Target, an archaeal TIGR00725 family protein: MRKLQISVIGYNKDCTENARKVAYEVGKEIAKAEAVLVCGGLGGVMESACRGAKENGGTTVGIIPQEEFSYANQYCDIVVCTGIGYARDFIVASSGDGIIAVGGGVGTLIELGVGYMTKKIIVAMAGSGGVADMYGGKFLDERKRAQIVIAKDAKEAVQVILEKYHNWQKHQ

Starting design, a 66-residue minibinder: RKRTRAERRRADIRLAAHFFSLAAYFQAKGDAGGGGPEVENDPDFDAEVAEKLQEIFAQFEPNDLD

Predicted starting complex, target first:
Amino acid sequence: MRKLQISVIGYNKDCTENARKVAYEVGKEIAKAEAVLVCGGLGGVMESACRGAKENGGTTVGIIPQEEFSYANQYCDIVVCTGIGYARDFIVASSGDGIIAVGGGVGTLIELGVGYMTKKIIVAMAGSGGVADMYGGKFLDERKRAQIVIAKDAKEAVQVILEKYHNWQKHQ
Amino acid sequence: RKRTRAERRRADIRLAAHFFSLAAYFQAKGDAGGGGPEVENDPDFDAEVAEKLQEIFAQFEPNDLD
Repeated sequence: MRKLQISVIGYNKDCTENARKVAYEVGKEIAKAEAVLVCGGLGGVMESACRGAKENGGTTVGIIPQEEFSYANQYCDIVVCTGIGYARDFIVASSGDGIIAVGGGVGTLIELGVGYMTKKIIVAMAGSGGVADMYGGKFLDERKRAQIVIAKDAKEAVQVILEKYHNWQKHQ
Repeated sequence: RKRTRAERRRADIRLAAHFFSLAAYFQAKGDAGGGGPEVENDPDFDAEVAEKLQEIFAQFEPNDLD
């Protein structure tokens, strides 16, 4: 039986200090839940979340756009070298049973779009800035496919995903 | 009516193709030296991405990926 996978998306280059702190706590809570952290494998939110997970005994997967392992941040246990550039965002979002967004710019918005279309549980960290704050509590279009959940802290964000995953398992 | 497994797989592939096309478009815009995916905080580029995402969303019926 595979472990639960939680994708973390958010800022890369323009990451704020607050978003780094939030991302670290998200990674920590994913590790505590014995879930696998999946991300784009680079800097900013991705790196801080990976660090939070690693320092708390978790497993991390970095799905990077490049063809070489050395581009991945130092906290990725498993590095998937896709070589497909910006298109790798589709893989990151698809590889989570749930998605947690911490801040983020237009790249994060694309990942939100993928999760939205594939009807993932998407959680936006309140107060983390960027597209997470912009779209938390909303639907991405008039079709209202999935409402983006707002979480006040990392523990709540992970619990929302765990509860849906466990409820899905019970009713199978 | 529920989608067959084959119909669902075709819809999944179509969705992926739309997002891969979006990625290729933005890579080309970046190579041309404009407001590509690597240029943060460009409001015109951000609005263009949001619009293209809405176009992708509109290509699918509510149940296409069920």

The site is a largely nonpolar helical surface, including the target's Tyr86, Phe90, Leu109, Ile110 and Met117, bordered by loops carrying Lys119, Arg143 and Arg145. The binder meets it mainly with its first and third helices. All structures and outcomes here are computed, not measured. Each mutant is made from, and compared with, the best design so far, called the incumbent.

Problem: In the binder's third helix, Leu53 rests against the target's Leu109 and Ile110. What is the binding outcome of isoleucine in place of Leu53?

Solution: A predicted reduction. No reliable bound structure emerges, but the two side chains are equal in size, so shape probably matters.

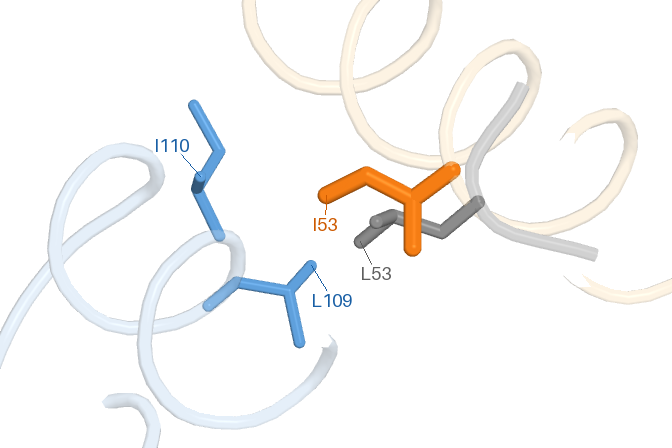
Isoleucine in place of Leu53 near the target's Leu109 and Ile110, with the old side chain gray, the new one orange and target residues blue. These views use one predicted model apiece and draw its polar contacts as dashes; the text follows the consensus of the predictions, so the two can differ.

Problem: On the same helix, Ala50 grazes the target's Leu109. Would a mutant with glutamate in place of Ala50 beat the incumbent?

Solution: Probably not; they are predicted to be even, and the incumbent stays. Glutamate hydrogen-bonds to the target's Tyr135, perhaps gaining only what it loses in contact with water.

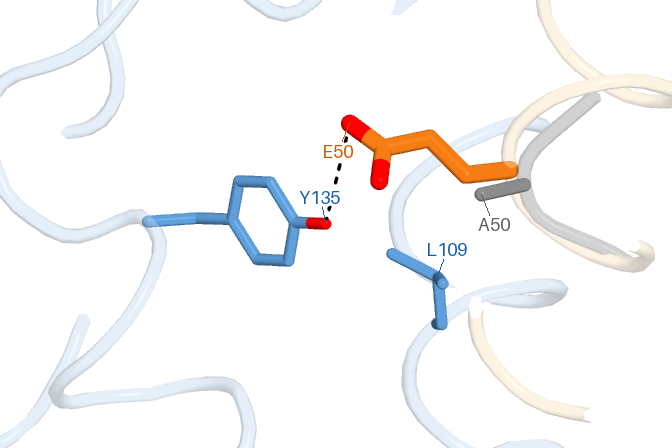
Glutamate in place of Ala50, with the target's Leu109 and Tyr135.

Problem: Phenylalanine in place of Leu53 puts a ring where leucine meets the target's Leu109 and Ile110. Would you keep this mutant or drop it?

Solution: Drop it; predicted binding suffers badly. The binder's placement becomes uncertain, and this spot seems to need leucine's shape as well as its nonpolar character.

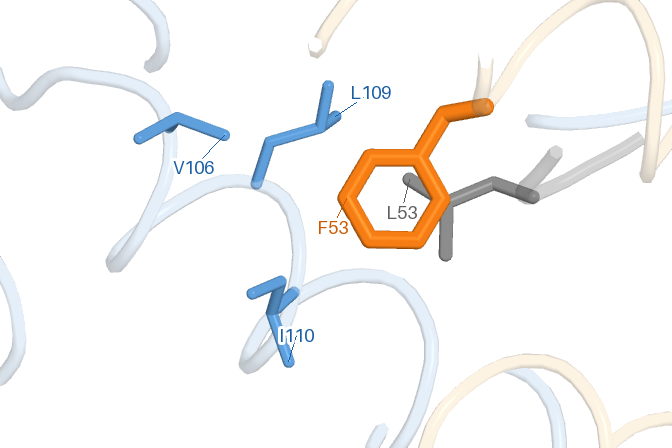
Phenylalanine in place of Leu53, with the target's Val106, Leu109 and Ile110.

Problem: The binder's Phe19, in the first helix, covers the target's Phe90, Ile110, Gly113, Val114 and Met117. Its loop residue Phe60 touches the target's Met117 and makes backbone hydrogen bonds to Arg143 and Arg145. Does valine in place of Phe19, with tryptophan in place of Phe60, compromise binding?

Solution: Yes, predicted binding is severely compromised, with no dependable arrangement of the complex. Valine may leave a hollow, though either mutation could be responsible.

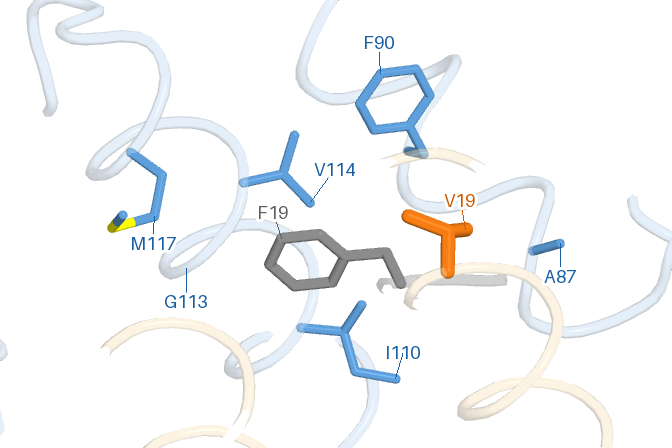
Valine in place of Phe19, with target residues including Phe90, Ile110, Val114 and Met117.

Problem: The binder's Phe57, in the third helix, nestles among the target's Gly113, Tyr116, Met117, Leu140 and Asp141, its backbone hydrogen-bonded to Arg145. Its loop residue Glu61 brushes the target's Arg143 and Arg145. Does leucine in place of Phe57, with aspartate in place of Glu61, enhance binding?

Solution: No, it sharply reduces predicted binding, leaving the contacts uncertain. The lost ring is the likelier cause, but the pairing cannot establish that.

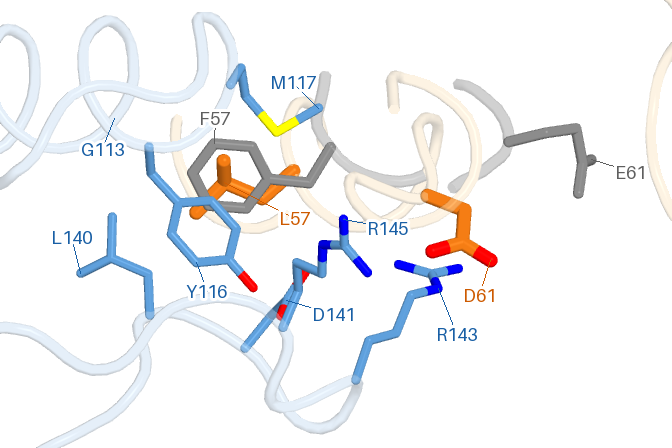
Leucine in place of Phe57 and aspartate in place of Glu61, with the target's Tyr116, Met117, Leu140, Arg143 and Arg145.

Problem: Ala58, in the binder's third helix, only just reaches the target's Arg143. Is tryptophan in place of Ala58 harmful or helpful?

Solution: Neither; it is predicted to be roughly neutral and is not carried forward. The ring lies against Arg143, possibly too exposed to add much.

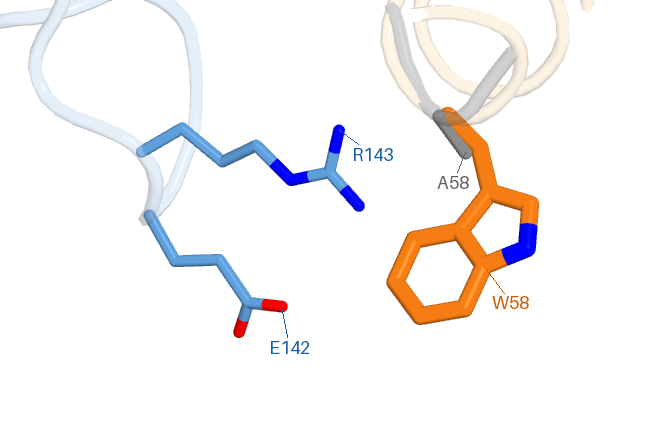
Tryptophan in place of Ala58, with the target's Glu142 and Arg143.

Problem: Tyrosine in place of Phe57 adds a hydroxyl to the ring lying by the target's Gly113, Tyr116 and Leu140. What is the binding outcome?

Solution: A large predicted reduction. No trustworthy structure shows why, but the pocket may lack room or a partner for the hydroxyl.

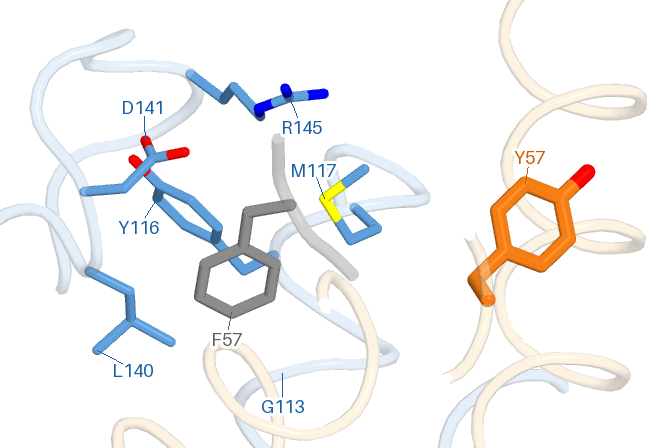
Tyrosine in place of Phe57, overlaid on the incumbent's pose, with the target's Gly113, Tyr116, Met117 and Leu140.

Problem: The binder's Phe57 and Phe60 both contact the target's Met117. Would isoleucine in place of Phe57, with tryptophan in place of Phe60, beat the incumbent?

Solution: Probably not; it is predicted to fall short. Packing around Met117 may be disturbed, but the geometry is unresolved and the two effects cannot be separated.

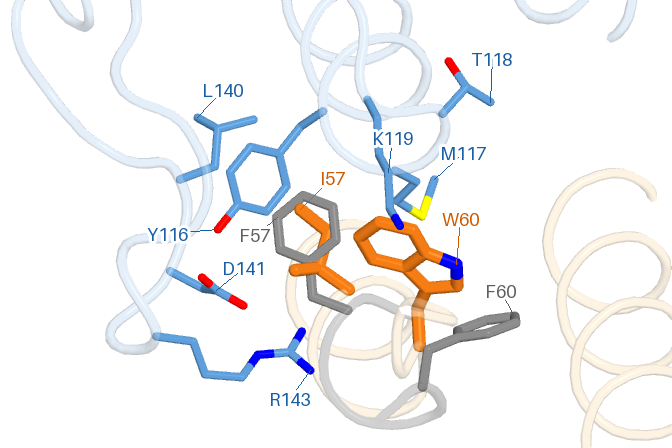
Isoleucine in place of Phe57 and tryptophan in place of Phe60, with the target's Tyr116, Met117, Leu140 and Arg143.

Problem: Pro37, in the binder's second helix, touches the target's Tyr86, while Val49, in the third, meets the target's Val106 and Ile110. Would you keep a mutant with serine in place of Pro37 and threonine in place of Val49?

Solution: Drop it; predicted binding suffers greatly, and the binder finds no clear position. Threonine may bury a hydroxyl against nonpolar side chains, although it is not tested alone.

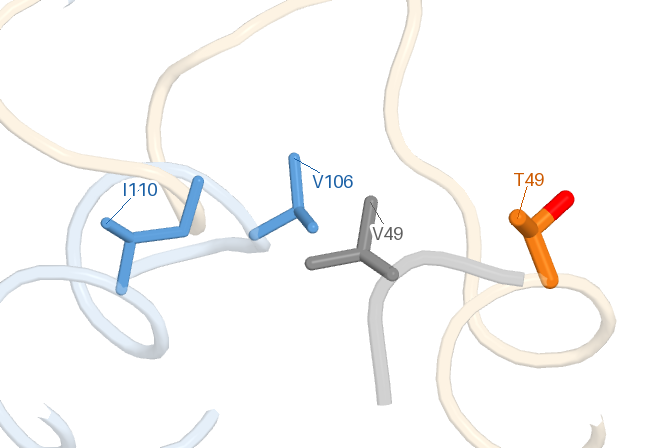
Threonine in place of Val49, overlaid on the incumbent's pose, with the target's Val106 and Ile110.

Problem: Tryptophan in place of Phe57 enlarges the ring held by the target's Tyr116, Met117 and Leu140. Does it compromise binding?

Solution: Yes, predicted binding is heavily compromised. The new contacts are unclear, but the double ring is plausibly too large.

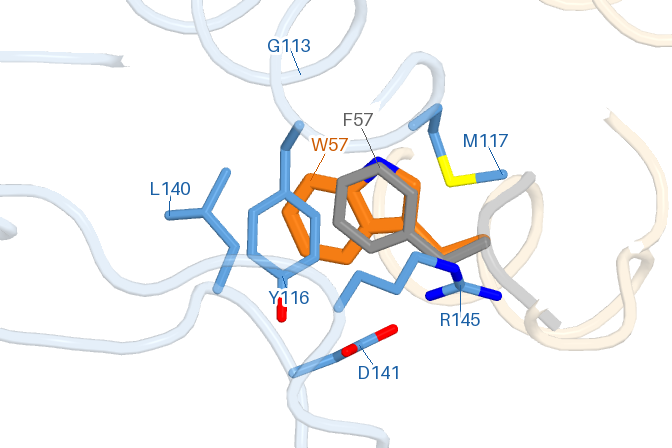
Tryptophan in place of Phe57, with the target's Gly113, Tyr116, Met117 and Leu140.

Problem: Isoleucine in place of Phe60 changes the loop side chain leaning on the target's Met117. Does it enhance binding?

Solution: No, it greatly reduces predicted binding and yields no convincing complex. Aromatic rings pair well with methionine sulfur, and this one may also steady the loop's hydrogen bonds.

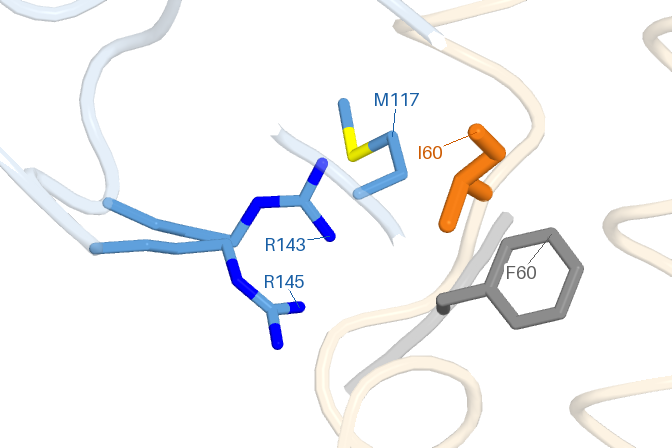
Isoleucine in place of Phe60, with the target's Met117, Arg143 and Arg145.

Problem: Arginine in place of Phe57 brings a charge to the position touching the target's Tyr116, Leu140 and Asp141. Is it harmful or helpful?

Solution: Very harmful, by prediction, with no settled binding mode. Despite the nearby aspartate, the pocket seems to prefer a nonpolar ring of phenylalanine's size.

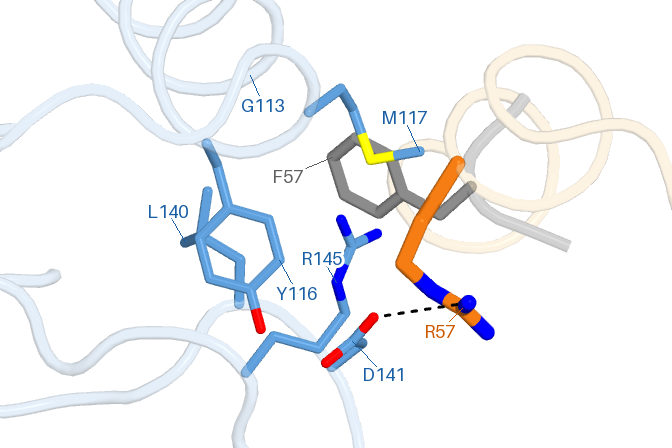
Arginine in place of Phe57, with the target's Tyr116, Leu140, Asp141 and Arg145.

Problem: Phe26, in the binder's first helix, presses on the target's Tyr86 and Ile110. What is the binding outcome of valine in place of Phe26?

Solution: A predicted improvement, making this mutant the incumbent. Valine keeps the Tyr86 contact, and the binder's Gln27 gains a hydrogen bond to that residue's backbone. The smaller side chain may let the helix settle closer.

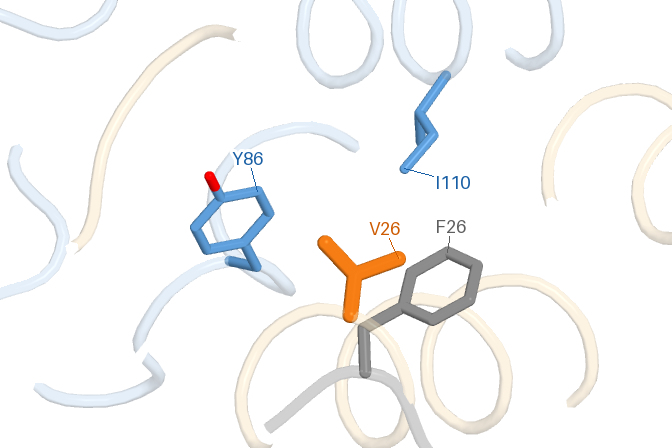
Valine in place of Phe26, with the target's Tyr86 and Ile110.

Problem: The binder's Gln27 now bonds to the target's Tyr86, while its Glu40, in the second helix, has no consistent partner. Would aspartate in place of Gln27, with leucine in place of Glu40, beat the incumbent?

Solution: Probably not; it is predicted to fall far short and cannot be placed reliably. The shorter aspartate may forfeit the hydrogen bond, but losing glutamate could matter too.

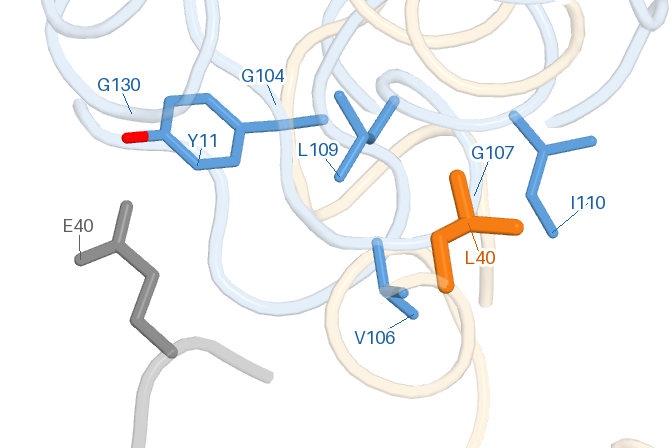
Leucine in place of Glu40, overlaid on the incumbent's pose, with the target's Tyr11, Gly104, Val106 and Gly107.

Problem: Ala23, in the binder's first helix, sits against the target's Tyr86 and Ala87. Would you keep or drop valine in place of Ala23?

Solution: Drop it; predicted binding suffers. Valine additionally reaches the target's Ile110, but the binder's Leu15 and Phe20 lose the target's Phe90 and Ile84, respectively. The added bulk probably levers the helix away.

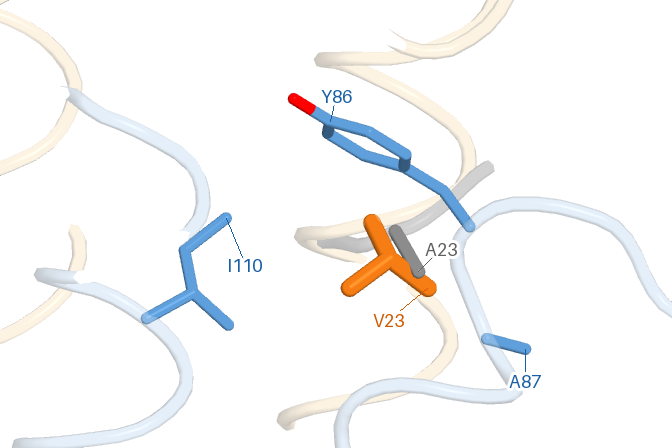
Valine in place of Ala23, with the target's Tyr86, Ala87 and Ile110.

Problem: In the binder's loops, Gly36 makes no lasting target contact, and Phe60 lies on the target's Met117. Does valine in place of Gly36, with glutamine in place of Phe60, compromise binding?

Solution: Yes, predicted binding falls steeply, and the complex is poorly defined. That fits a need for the ring at position 60, though replacing glycine could also strain its loop.

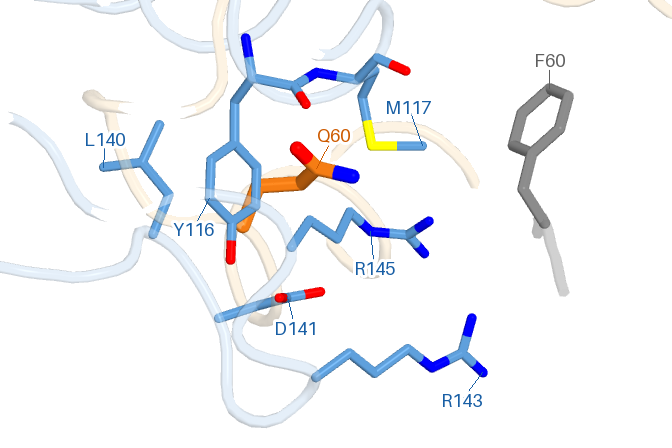
Glutamine in place of Phe60, overlaid on the incumbent's pose, with the target's Met117, Arg143 and Arg145.

Problem: Asp12, in the binder's first helix, has no regular target partner, and its Pro37 now only skims the target's Tyr86. Does tyrosine in place of Asp12, with serine in place of Pro37, enhance binding?

Solution: Yes, it enhances predicted binding, and both mutations join the incumbent. Tyrosine meets the target's Phe90 and Thr118 and hydrogen-bonds to Ser94, while serine still skims Tyr86. Elsewhere, packing shifts from the target's Ile110 toward Val106 and Leu109. Tyrosine plausibly extends the interface, but neither mutation is tested alone.

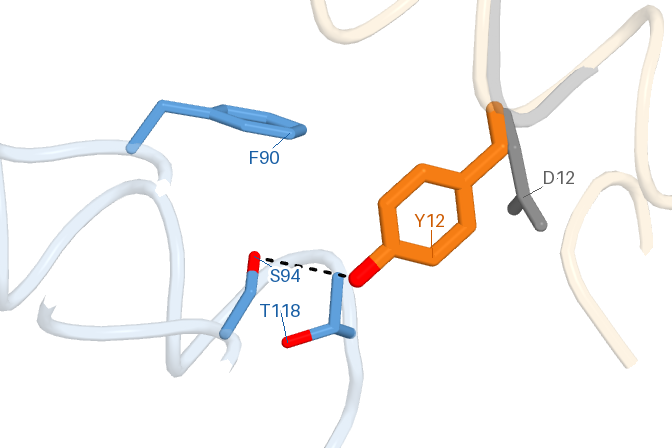
Tyrosine in place of Asp12, with the target's Phe90, Ser94 and Thr118.

Problem: Asp46, in the binder's third helix, lightly contacts the target's Gly105, Val106 and Leu109. Is isoleucine in place of Asp46 harmful or helpful?

Solution: Helpful, by prediction, and it is kept. Isoleucine fits against the target's Gly105, Val106, Val131 and Met134, a nonpolar patch that probably suits it better than a charge. The binder's Phe19 regains the target's Ile110, and its Ser37 touches the target's Lys13 and hydrogen-bonds to Asp14.

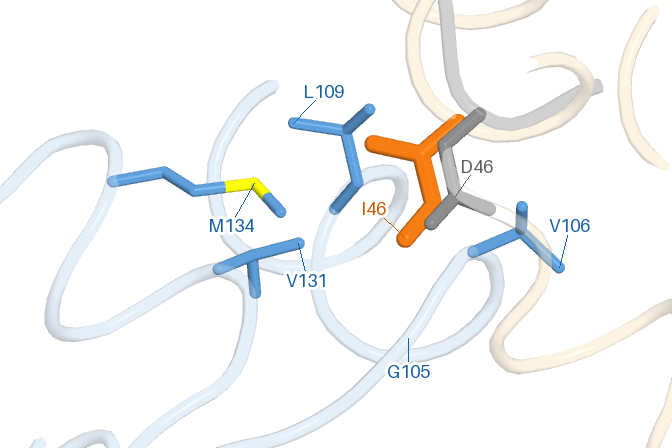
Isoleucine in place of Asp46, with the target's Gly105, Val106, Leu109, Val131 and Met134.

The best design overall carries Tyr12, Val26, Ser37 and Ile46, and is predicted to bind far better than the start, with a confidently modelled interface: RKRTRAERRRAYIRLAAHFFSLAAYVQAKGDAGGGGSEVENDPDFIAEVAEKLQEIFAQFEPNDLD

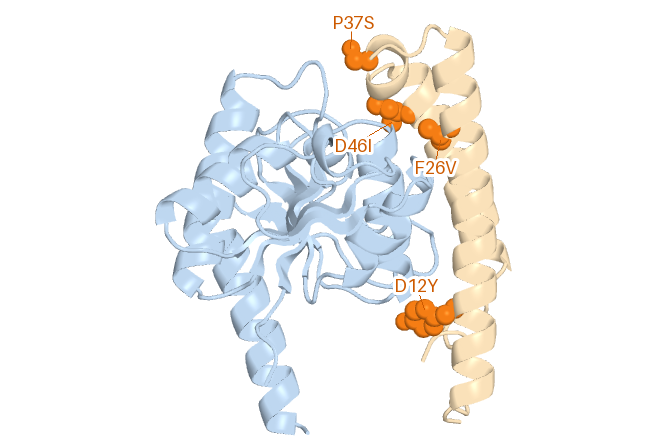
The final complex, with the target pale blue, the binder pale orange and side chains that differ from the start as orange spheres.

Against this target, the predictions favor a closely fitted nonpolar core. On the binder, that means phenylalanine at 57 for the pocket by the target's Tyr116 and Leu140, phenylalanine at 60 against Met117, and leucine at 53 against Leu109. The binder's Phe19 and Val49 also look worth preserving, though the evidence comes from paired mutations. Facing the target's Tyr86, smaller side chains are favored: alanine at 23 and valine at 26.

Around that core, the predictions favor isoleucine at binder position 46 and the combination of Tyr12 and Ser37. The binder's Gln27 and Glu40 supply polar contacts, both hydrogen-bonding to the target's Tyr86 in the final model. The predictions argue against reshaping positions 53, 57 or 60, adding bulk at 23, or leaving aspartate at 46, and they give little reward for extra contacts at 50 or 58.